# Reading a Nanobody Interface on Ferrous Iron Transport Protein A

The target here is ferrous iron transport protein A from Oscillospiraceae, a small protein associated with bacterial iron uptake. The binder is a nanobody, a single antibody domain that reaches its target mainly through three loops: CDR1, CDR2 and CDR3. Structures and outcomes alike come from computation, so every change in binding described below is predicted, not measured.

Target sequence: MSLISLNTLAVGEKAYVSKLGFGAKDRRRMQDIGLIDGTRVECLGKAISGDPAAYLIRGAVIALRSEDAAKIAVSKI

Starting nanobody: QVQLQESGGGLVQAGGSLRLSCTASGRTFSILAMGWFRQAPGKDREFVAAIIGNVAVTDNAGSVKGRFTISRDNAKNTVYLQMNSLKPEDTAVYYCAASVDWRSLRSDDYDYWGQGTQVTVSS

This is the structural model for those sequences.
């Protein structure tokens, strides 16, 4: 099963979280909102430039820049 | 490094409408999301609406259910809160907020805040 970066997930596509590439503080912040191995994410939309994007993660809408989303490895569904 | 200026608040009768505006200046390219919060006297600050690009989120399950709409004019770095069918319970200071870092849109820990604009809805 190949992993992709979350920032490459197209609008309407869904994936499962595999790995986070953040430092310890940001990693804990994201884990606290449920961004952990096996969590389902959906790309809800992207700004006109393609950056930033909105993701649905365990019922919360999370805003991420492409550079931050790129640190999240996901398995596309 | 981001400044936010709210406008459009004031006194309005119940059932009326207001449109709040928030214009961003400074390092606006760094803004990831913008939103509106409100705080009534003696209450905690509560989420109203937020927008990322053209993706809008409103608190439709809460006290503003279907009456408030957020929108954006990219050319002016301005977000709007359209408030319809206003009720006395909507009386509060409304704050514009902006984030330059990732976050849950409903969290009230945004990086930059305006001074607030008073909205008063009379019976």
């Amino acid at each position: 099963m190949s992993l992709i970066s979350l920032n490459t997930l197209a609008v309407g596509e869904k994936a499962y979280v595999s790995k986070l590439g953040f430092g310890a503080k940001d990693r804990r912040r994201m884990q606290d909102i449920g961004l952990i191995d096996g969590t389902r994410v959906e790309c809800l939309g992207k700004a006109i430039s393609g950056d930033p994007a909105a993701y649905l993660i365990r019922g919360a809408v999370i805003a991420l820049r492409s550079e931050d989303a790129a640190k999240i490895a996901v398995s596309k569904i | 490094q981001v400044q936010l200026q709210e406008s459009g608040g004031g006194l309005v009768q119940a059932g009326g409408s207001l449109r709040l505006s928030c214009t961003a200046s400074g390092r606006t390219f760094s803004i990831l999301a913008m939103g509106w919060f409100r705080q009534a006297p003696g209450k905690d600050r509560e989420f109203v609406a937020a927008i990322i690009g053209n993706v809008a989120v409103t608190d439709n399950a809460g006290s503003v259910k279907g009456r408030f709409t957020i929108s954006r004019d990219n050319a002016k770095n301005t977000v709007y809160l359209q408030m319809n069918s206003l009720k006395p319970e909507d009386t509060a200071v409304y704050y514009c907020a902006a984030s330059v870092d990732w976050r849950s849109l409903r969290s009230d820990d945004y990086d930059y805040w305006g001074q607030g604009t008073q909205v008063t809805v009379s019976s």

Residues are numbered sequentially along each chain as shown.

## The starting pose

The nanobody sits across a strand of the target running from A60 to R65, with a helix on one side and the P52 loop on the other. CDR3 does much of the holding. The backbones of its R103 and L105 hydrogen-bond to the backbones of the target's A63 and V61. Its W102 lies against the target's R29, M30, I33 and L64, while its D101 forms a salt bridge with R29, despite having the target's acidic D68 nearby.

CDR1 and CDR2 cover the other side. The binder's L32 and I52 share a greasy patch around the target's P52 and A63, and V55 and V57 add smaller contacts. The backbones of S30 and V100 both hydrogen-bond to the target's R65. This starting design is the first reference. Each mutant is compared with the reference of the moment, which is replaced only when a mutant is predicted to do better.

## Position 52, the CDR3 tip and L32

The first mutant carries two edits, I52→V in CDR2 and S104→G in CDR3. In the reference, I52 fills a small hydrophobic area made by the target's P52, A53, A54 and A63, while S104 only grazes A60, V61 and I62. Valine is a slightly smaller version of isoleucine, and glycine has no side chain at all. The pair is a far poorer predicted binder, and the reference stays. The model offers no dependable contacts for either new residue, and with two edits made together, the loss cannot be assigned to one of them.

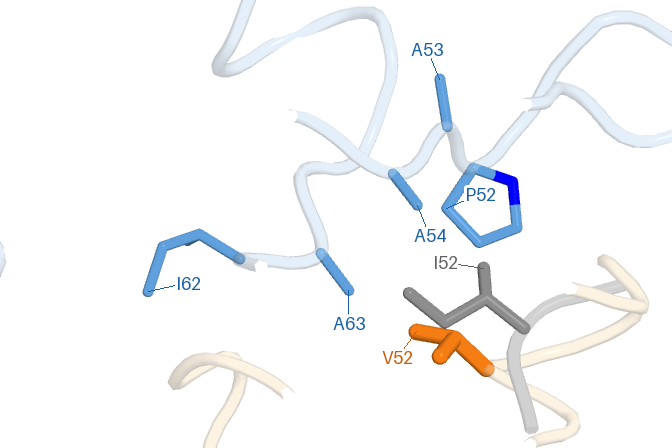
I52→V in orange over the old isoleucine in gray, with the target's P52, A53, A54, I62 and A63 in blue. In every panel, a dashed line is a polar contact in that particular model; some don't hold up in repeat predictions, and the text doesn't count them.

W102→Q changes the CDR3 residue that faces the target's helix. The tryptophan's backbone hydrogen-bonds to R29, and its broad ring covers R29, M30, I33 and L64. Glutamine is flexible and polar, with no ring. Predicted affinity falls steeply, and the edit is dropped. No reliable interface emerges for Q102, but a likely reason is that a polar chain is a weak substitute for an aromatic one against the target's greasy M30, I33 and L64.

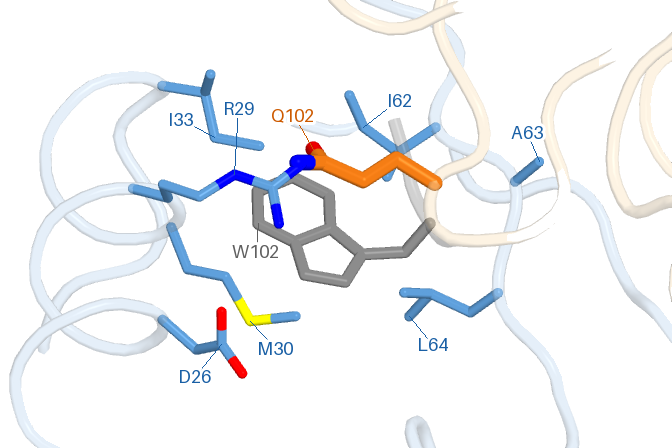
W102→Q, laid onto the earlier design's pose, near the target's D26, R29, M30, I33, I62, A63 and L64.

L32→S is an edit in CDR1. The leucine rests against the target's P52, A63, L64 and R65, whereas serine is short and polar. This mutant is a poorer predicted binder, a plain loss though not among the steepest, and L32 is kept. The new contacts can't be read with confidence. Serine probably gives up hydrophobic cover that the target's P52, A63 and L64 would otherwise receive.

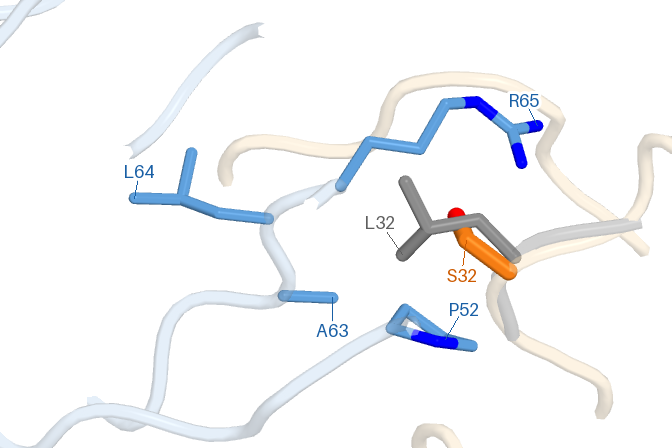
L32→S, laid onto the earlier design's pose, beside the target's P52, A63, L64 and R65.

S104→G now appears alone, with I52 left as it was. The serine makes only light contact with the target's A60, V61 and I62, so little side chain is at stake. Even so, predicted affinity drops by a large margin, and the reference does not change. The slight contacts lost do not explain a fall of this size, and the model's pose is too uncertain to help. This result shows that S104→G is harmful by itself in the predictions, which leaves the effect of I52→V in the first mutant unresolved.

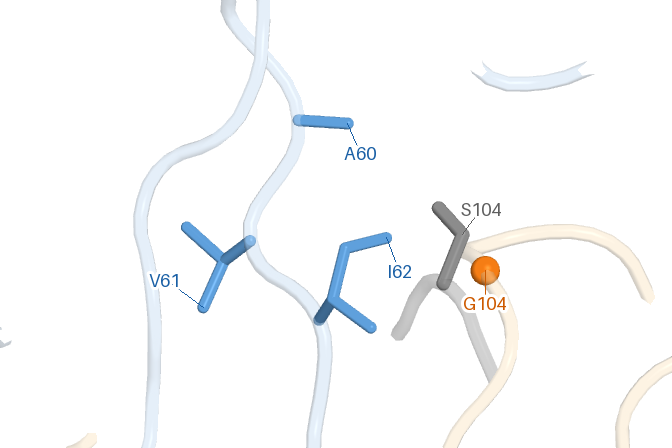
S104→G, laid onto the earlier design's pose, near the target's A60, V61 and I62.

## The CDR2 patch and the CDR3 strand contacts

I52→F returns to the CDR2 patch formed by the target's P52, A53, A54 and A63. Phenylalanine is still hydrophobic, but it replaces a compact branched chain with a flat ring. The result is a much poorer predicted binder, so isoleucine remains. F102 is not involved here; the new residue is F52, and its contacts are not predicted clearly enough to describe. The ring may simply be too large for a patch built from small residues.

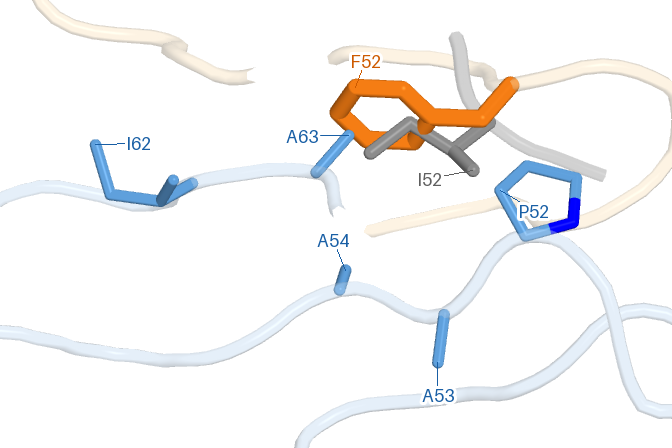
I52→F beside the target's P52, A53, A54, I62 and A63.

N54→S shortens a polar side chain in CDR2. The asparagine comes close to the target's K46 but makes little of it, and serine keeps some polarity in less space. The mutant is a poorer predicted binder, and N54 stays in the reference. Such a faint contact gives no good account of the loss, and no trustworthy new one appears.

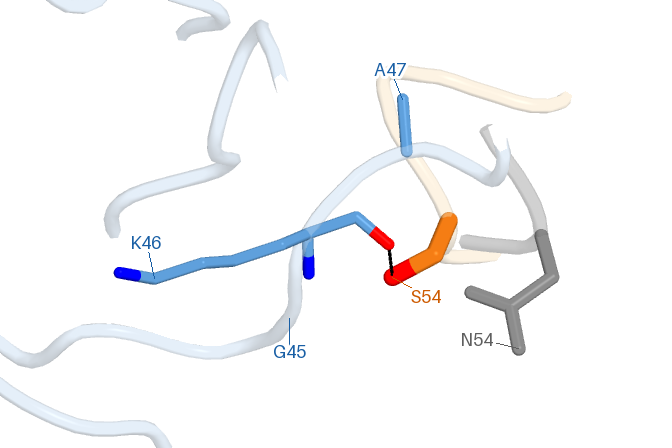
N54→S near the target's G45, K46 and A47.

R103→W + L105→F changes two CDR3 residues whose backbones pair with the target's strand, at A63 and V61 respectively. The arginine also places its positive charge near the target's R29, while the leucine side chain covers V61. Both replacements are bulky and aromatic. Predicted affinity falls sharply, and neither edit is carried forward. The final arrangement is unclear in the model. Extra bulk along this closely paired stretch is a possible cause, but the two edits cannot be separated.

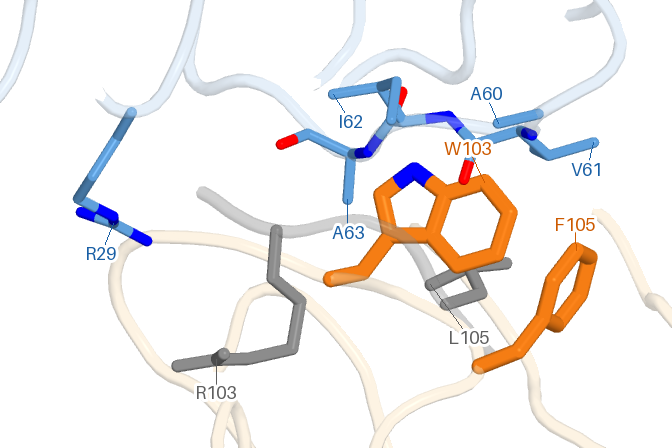
R103→W and L105→F, laid onto the earlier design's pose, along the target's R29, A60, V61, I62 and A63.

I52→W puts the largest natural side chain where isoleucine touches the target's P52, A53, A54 and A63. This, too, is a far poorer predicted binder, and the reference keeps I52. There is no settled set of contacts for the tryptophan. Together with the phenylalanine result, this suggests that large aromatic rings do not suit the patch.

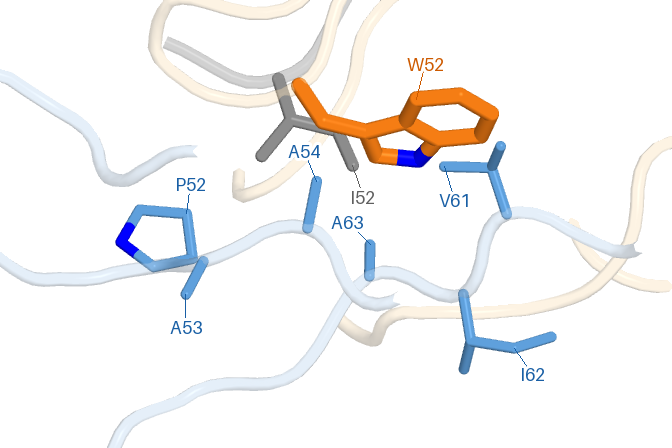
I52→W, laid onto the earlier design's pose, near the target's P52, A53, A54, V61, I62 and A63.

## R65, A63 and the P52 loop

S30→T + R103→Q joins an edit in CDR1 to one in CDR3. S30 hydrogen-bonds to the target's R65 through its backbone, and R103 does the same with A63's backbone, so neither bond depends directly on the side chain being replaced. Glutamine also removes the positive charge close to the target's R29. The pair nevertheless ranks as a far poorer predicted binder, and both original residues stay. The known contacts do not explain why, and no clear interface is predicted for the mutant.

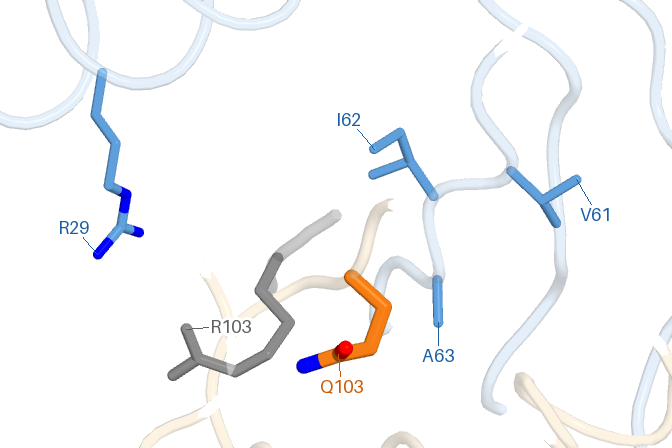
R103→Q beside the target's R29, V61, I62 and A63.

L32→W enlarges the CDR1 residue that lies over the target's P52, A63, L64 and R65. Tryptophan keeps the hydrophobic character but needs much more room. Predicted affinity falls by a large amount, and leucine remains in place. The model does not settle on an interface for W32. Since serine also lost ground here, leucine's combination of greasiness and moderate size appears to matter.

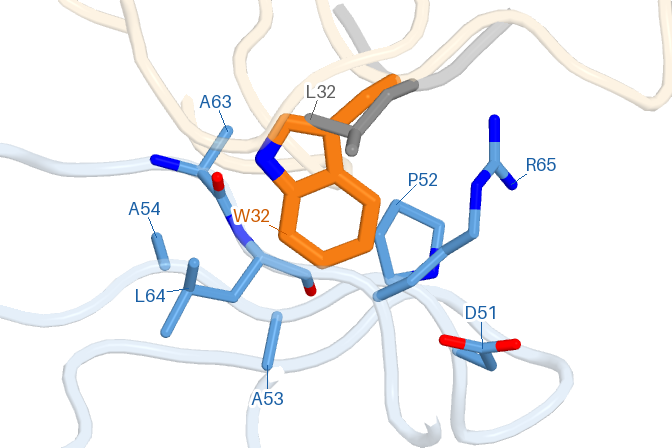
L32→W, laid onto the earlier design's pose, near the target's D51, P52, A53, A54, A63, L64 and R65.

G53→P acts on the CDR2 turn. G53 has only a marginal contact with the target's A47. Glycine is the most flexible residue and proline the most rigid, so this edit chiefly affects the loop's freedom. It makes a far poorer predicted binder, and the glycine is retained. Proline's stiffness may disturb the loop, although the uncertain pose cannot confirm it.

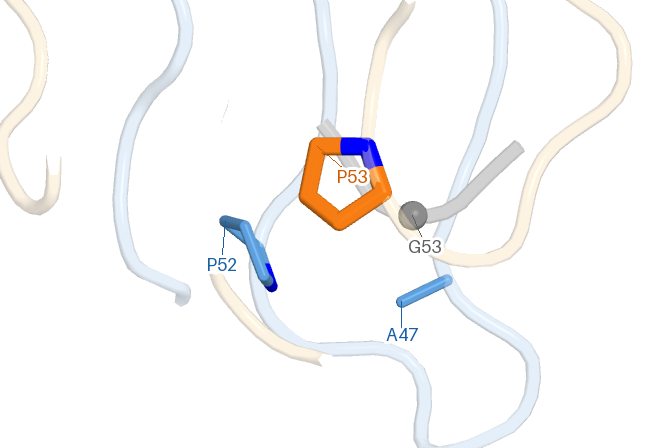
G53→P near the target's A47 and P52.

R103→K + S104→F alters neighboring CDR3 residues. R103 pairs by backbone with the target's A63 and sits near the like-charged R29, while S104 lightly meets A60, V61 and I62. Lysine preserves the positive charge, and phenylalanine adds a large ring. The double mutant is a poorer predicted binder, and the reference is unchanged. Lysine does nothing to relieve the like charge near R29, but the phenylalanine could equally be at fault, and the new contacts are not resolved.

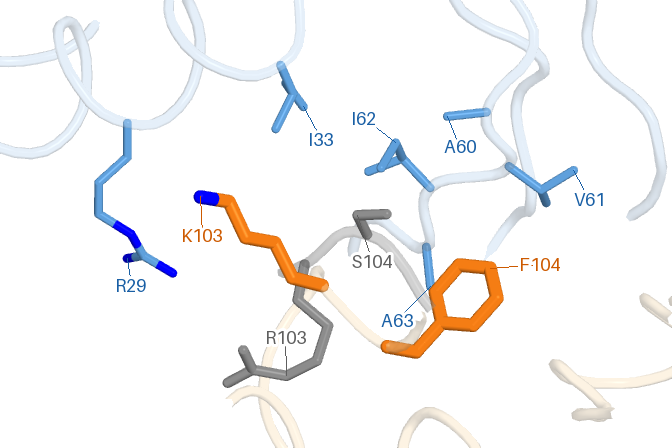
R103→K and S104→F beside the target's R29, I33, A60, V61, I62 and A63.

## The CDR2 turn and its neighbors

G53→L revisits the CDR2 turn, where glycine only brushes the target's A47. Leucine adds a flexible, hydrophobic side chain. This mutant is a far better predicted binder, and L53 enters the reference. Its own contact is slight, now with the target's P52. Next to it, V55 gains packing against P52 while I52 gives it up. A greasier turn near the P52 loop may help, but these small shifts do not fully explain so large a gain.

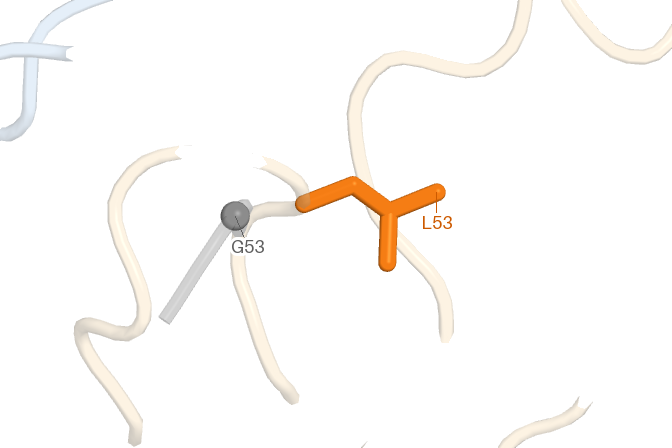
G53→L, with the old binder laid onto the new pose; no target residue is close enough to be drawn.

R103→P is tested in the reference that now carries L53. The arginine's backbone still pairs with the backbone of the target's A63, and its charge still lies near R29. Proline removes that charge but lacks the backbone N–H that other residues have. Predicted affinity collapses, and R103 is kept. The interface can no longer be read reliably. Proline's altered backbone is a plausible reason, since the contact with A63 is made by backbone alone.

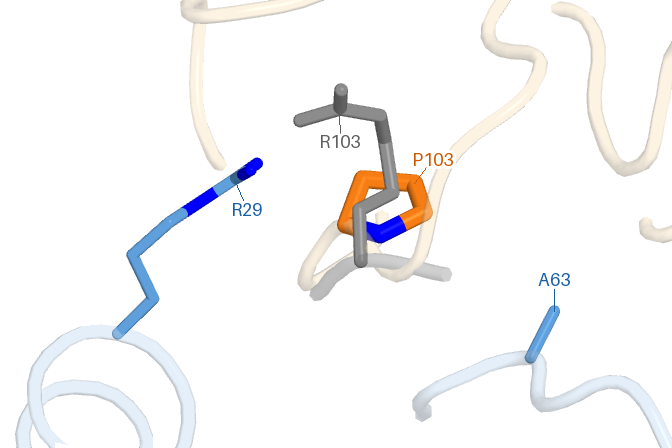
R103→P beside the target's R29 and A63.

L32→S + I52→Y changes both halves of the hydrophobic patch. In this reference, L32 touches the target's P52, A63 and R65, and I52 touches A54 and A63. Serine is small and polar; tyrosine is large and aromatic, with a hydroxyl group. Together they give a much poorer predicted binder, and both edits are left behind. No firm contacts replace the old ones. The loss fits the earlier serine result at position 32, but tyrosine's share remains unknown.

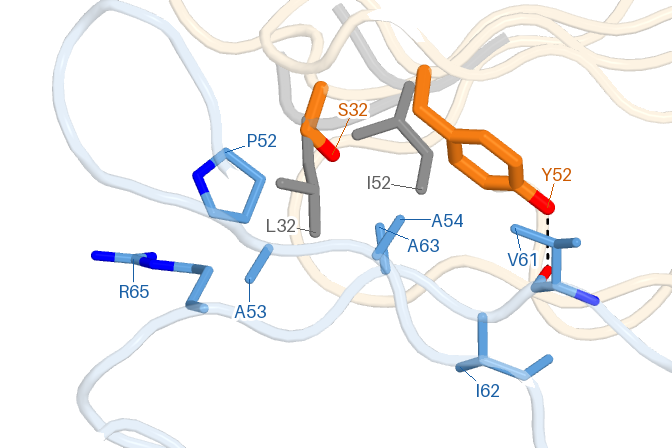
L32→S and I52→Y near the target's P52, A53, A54, V61, I62, A63 and R65.

V57→P + D59→G affects the far end of CDR2. V57 packs against the target's L44 and A54, and D59 lies against V61. The edits bring in a rigid proline and a glycine with no side chain. The outcome is a far poorer predicted binder, so V57 and D59 stay. Loss of side-chain cover is one likely factor, but the pair does not show which edit matters more, and the model gives no sure replacement contacts.

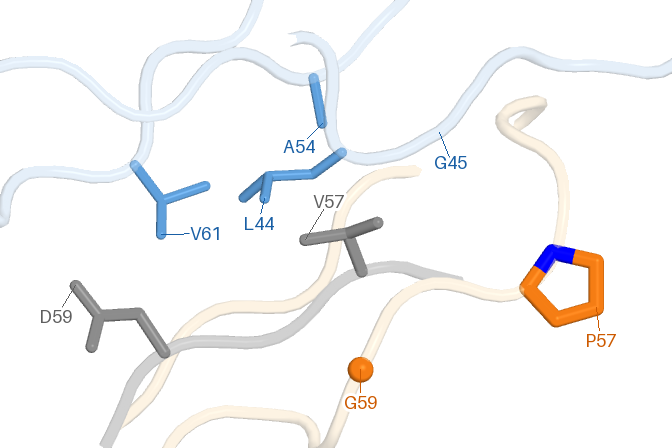
V57→P and D59→G, laid onto the earlier design's pose, near the target's L44, G45, A54 and V61.

T58→L lies between those two positions. The threonine has only a glancing contact with the target's V61, and leucine would offer a larger, fully hydrophobic side chain. Predicted affinity falls heavily, and threonine remains. So slight an original contact does not explain the result, and L58 has no dependable contacts of its own.

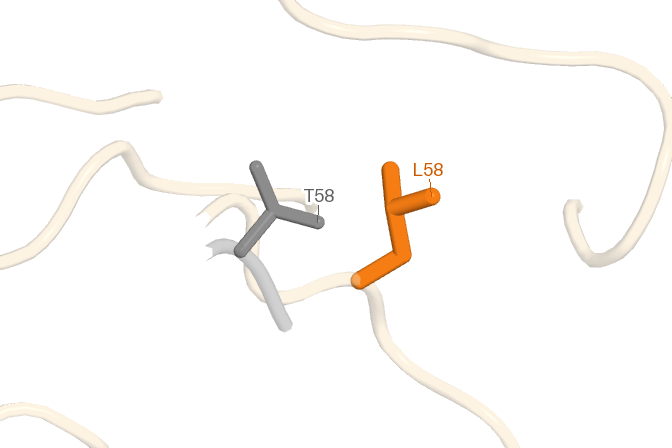
T58→L, laid onto the earlier design's pose; no target residue is close enough to be drawn.

## The K46 loop, the helix face and A63

V55→T + W102→F spans CDR2 and CDR3. V55 packs against the target's G45, K46, A47 and P52. W102 covers D26, R29, M30 and L64, and its backbone hydrogen-bonds to R29. Threonine is about valine's size but more polar, while phenylalanine is a smaller aromatic. The pair is a better predicted binder, and both edits join the reference. T55 retains K46 and A47. F102 keeps the backbone bond and packs against R29, M30, I33 and L64. Elsewhere, I52 regains P52 and L32 loses A63. Keeping an aromatic ring by the helix probably helps preserve binding, but the gain cannot be credited to either edit alone.

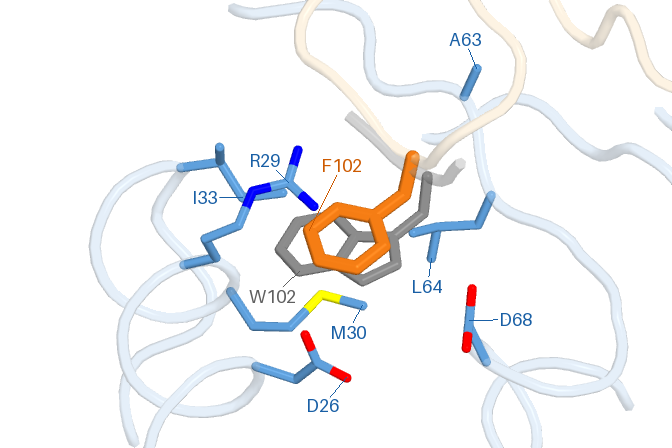
W102→F beside the target's D26, R29, M30, I33, A63, L64 and D68.

R103→I replaces the charged CDR3 side chain near the target's R29 with a hydrophobic one. The backbone bond to A63 is the arginine's other contact. This mutant is a better predicted binder, and I103 becomes part of the reference. The bond to A63 remains, while the like-charge contact disappears. Relief from that repulsion is a likely contributor, though the failures with glutamine and tryptophan, each tested alongside another edit, warn that removing the charge may not be enough.

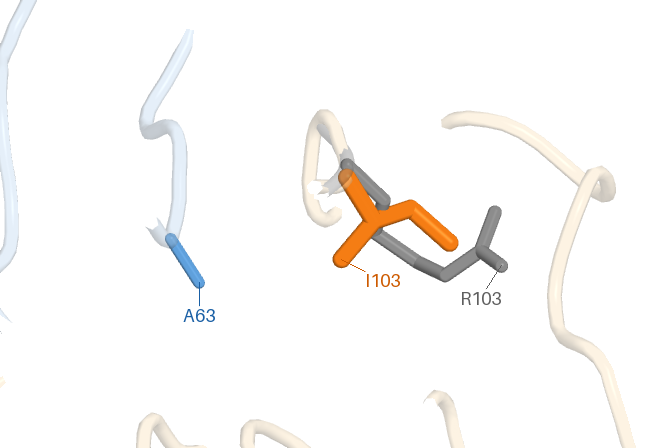
R103→I beside the target's A63.

The best design overall is therefore the starting nanobody with G53→L + V55→T + W102→F + R103→I. It is a far better predicted binder than the start, and its modelled interface is confident.

Final nanobody: QVQLQESGGGLVQAGGSLRLSCTASGRTFSILAMGWFRQAPGKDREFVAAIILNTAVTDNAGSVKGRFTISRDNAKNTVYLQMNSLKPEDTAVYYCAASVDFISLRSDDYDYWGQGTQVTVSS

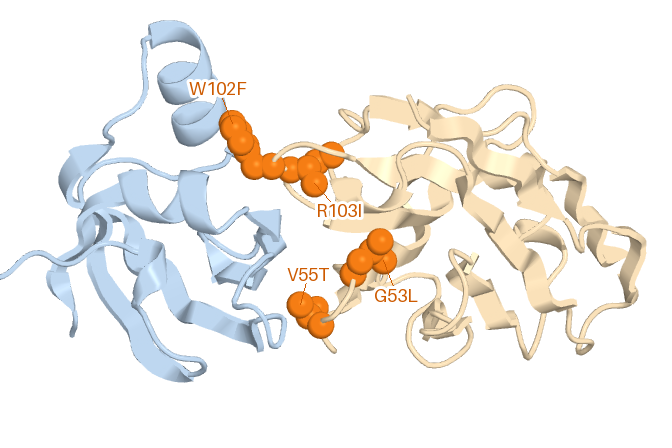
The whole final complex, with the target in pale blue, the binder in pale orange and the side chains that differ from the start as orange spheres.

## What this target wants from a binder

The predictions favor a CDR3 that lies along the target's A60–R65 strand. Positions 103 and 105 pair with A63 and V61 through their backbones, so proline at 103 is best avoided. Isoleucine is the favored side chain there, and positive charge near the target's R29 looks unhelpful. L105 also covers V61, but it was changed only together with position 103, so its own importance is untested. S104 is worth keeping: glycine alone is strongly disfavored, even though the contacts do not show why.

Against the target's helix, position 102 needs an aromatic side chain. Glutamine fares badly, while phenylalanine works in the best design, although its advantage over tryptophan is not separated from the V55→T edit. D101 offers a sensible charge match for R29, but it was never varied.

Around the target's P52, A54 and A63, the predictions favor compact hydrophobic residues: leucine at 32 and isoleucine at 52. Serine or tryptophan at 32 is disfavored, as are phenylalanine and tryptophan at 52. Valine and tyrosine at 52 appeared only in losing pairs, so their individual effects remain open.

The CDR2 turn favors leucine at 53 and disfavors proline. Threonine at 55 is compatible with the target's K46 and A47, with its separate benefit unknown. N54 and T58 are best left alone on present evidence, despite their weak contacts. V57 and D59 also merit caution, since replacing both together was costly. The backbones of S30 and V100 complete the interface by holding the target's R65; a change at S30 was tried only in a losing pair, and V100 was not tested.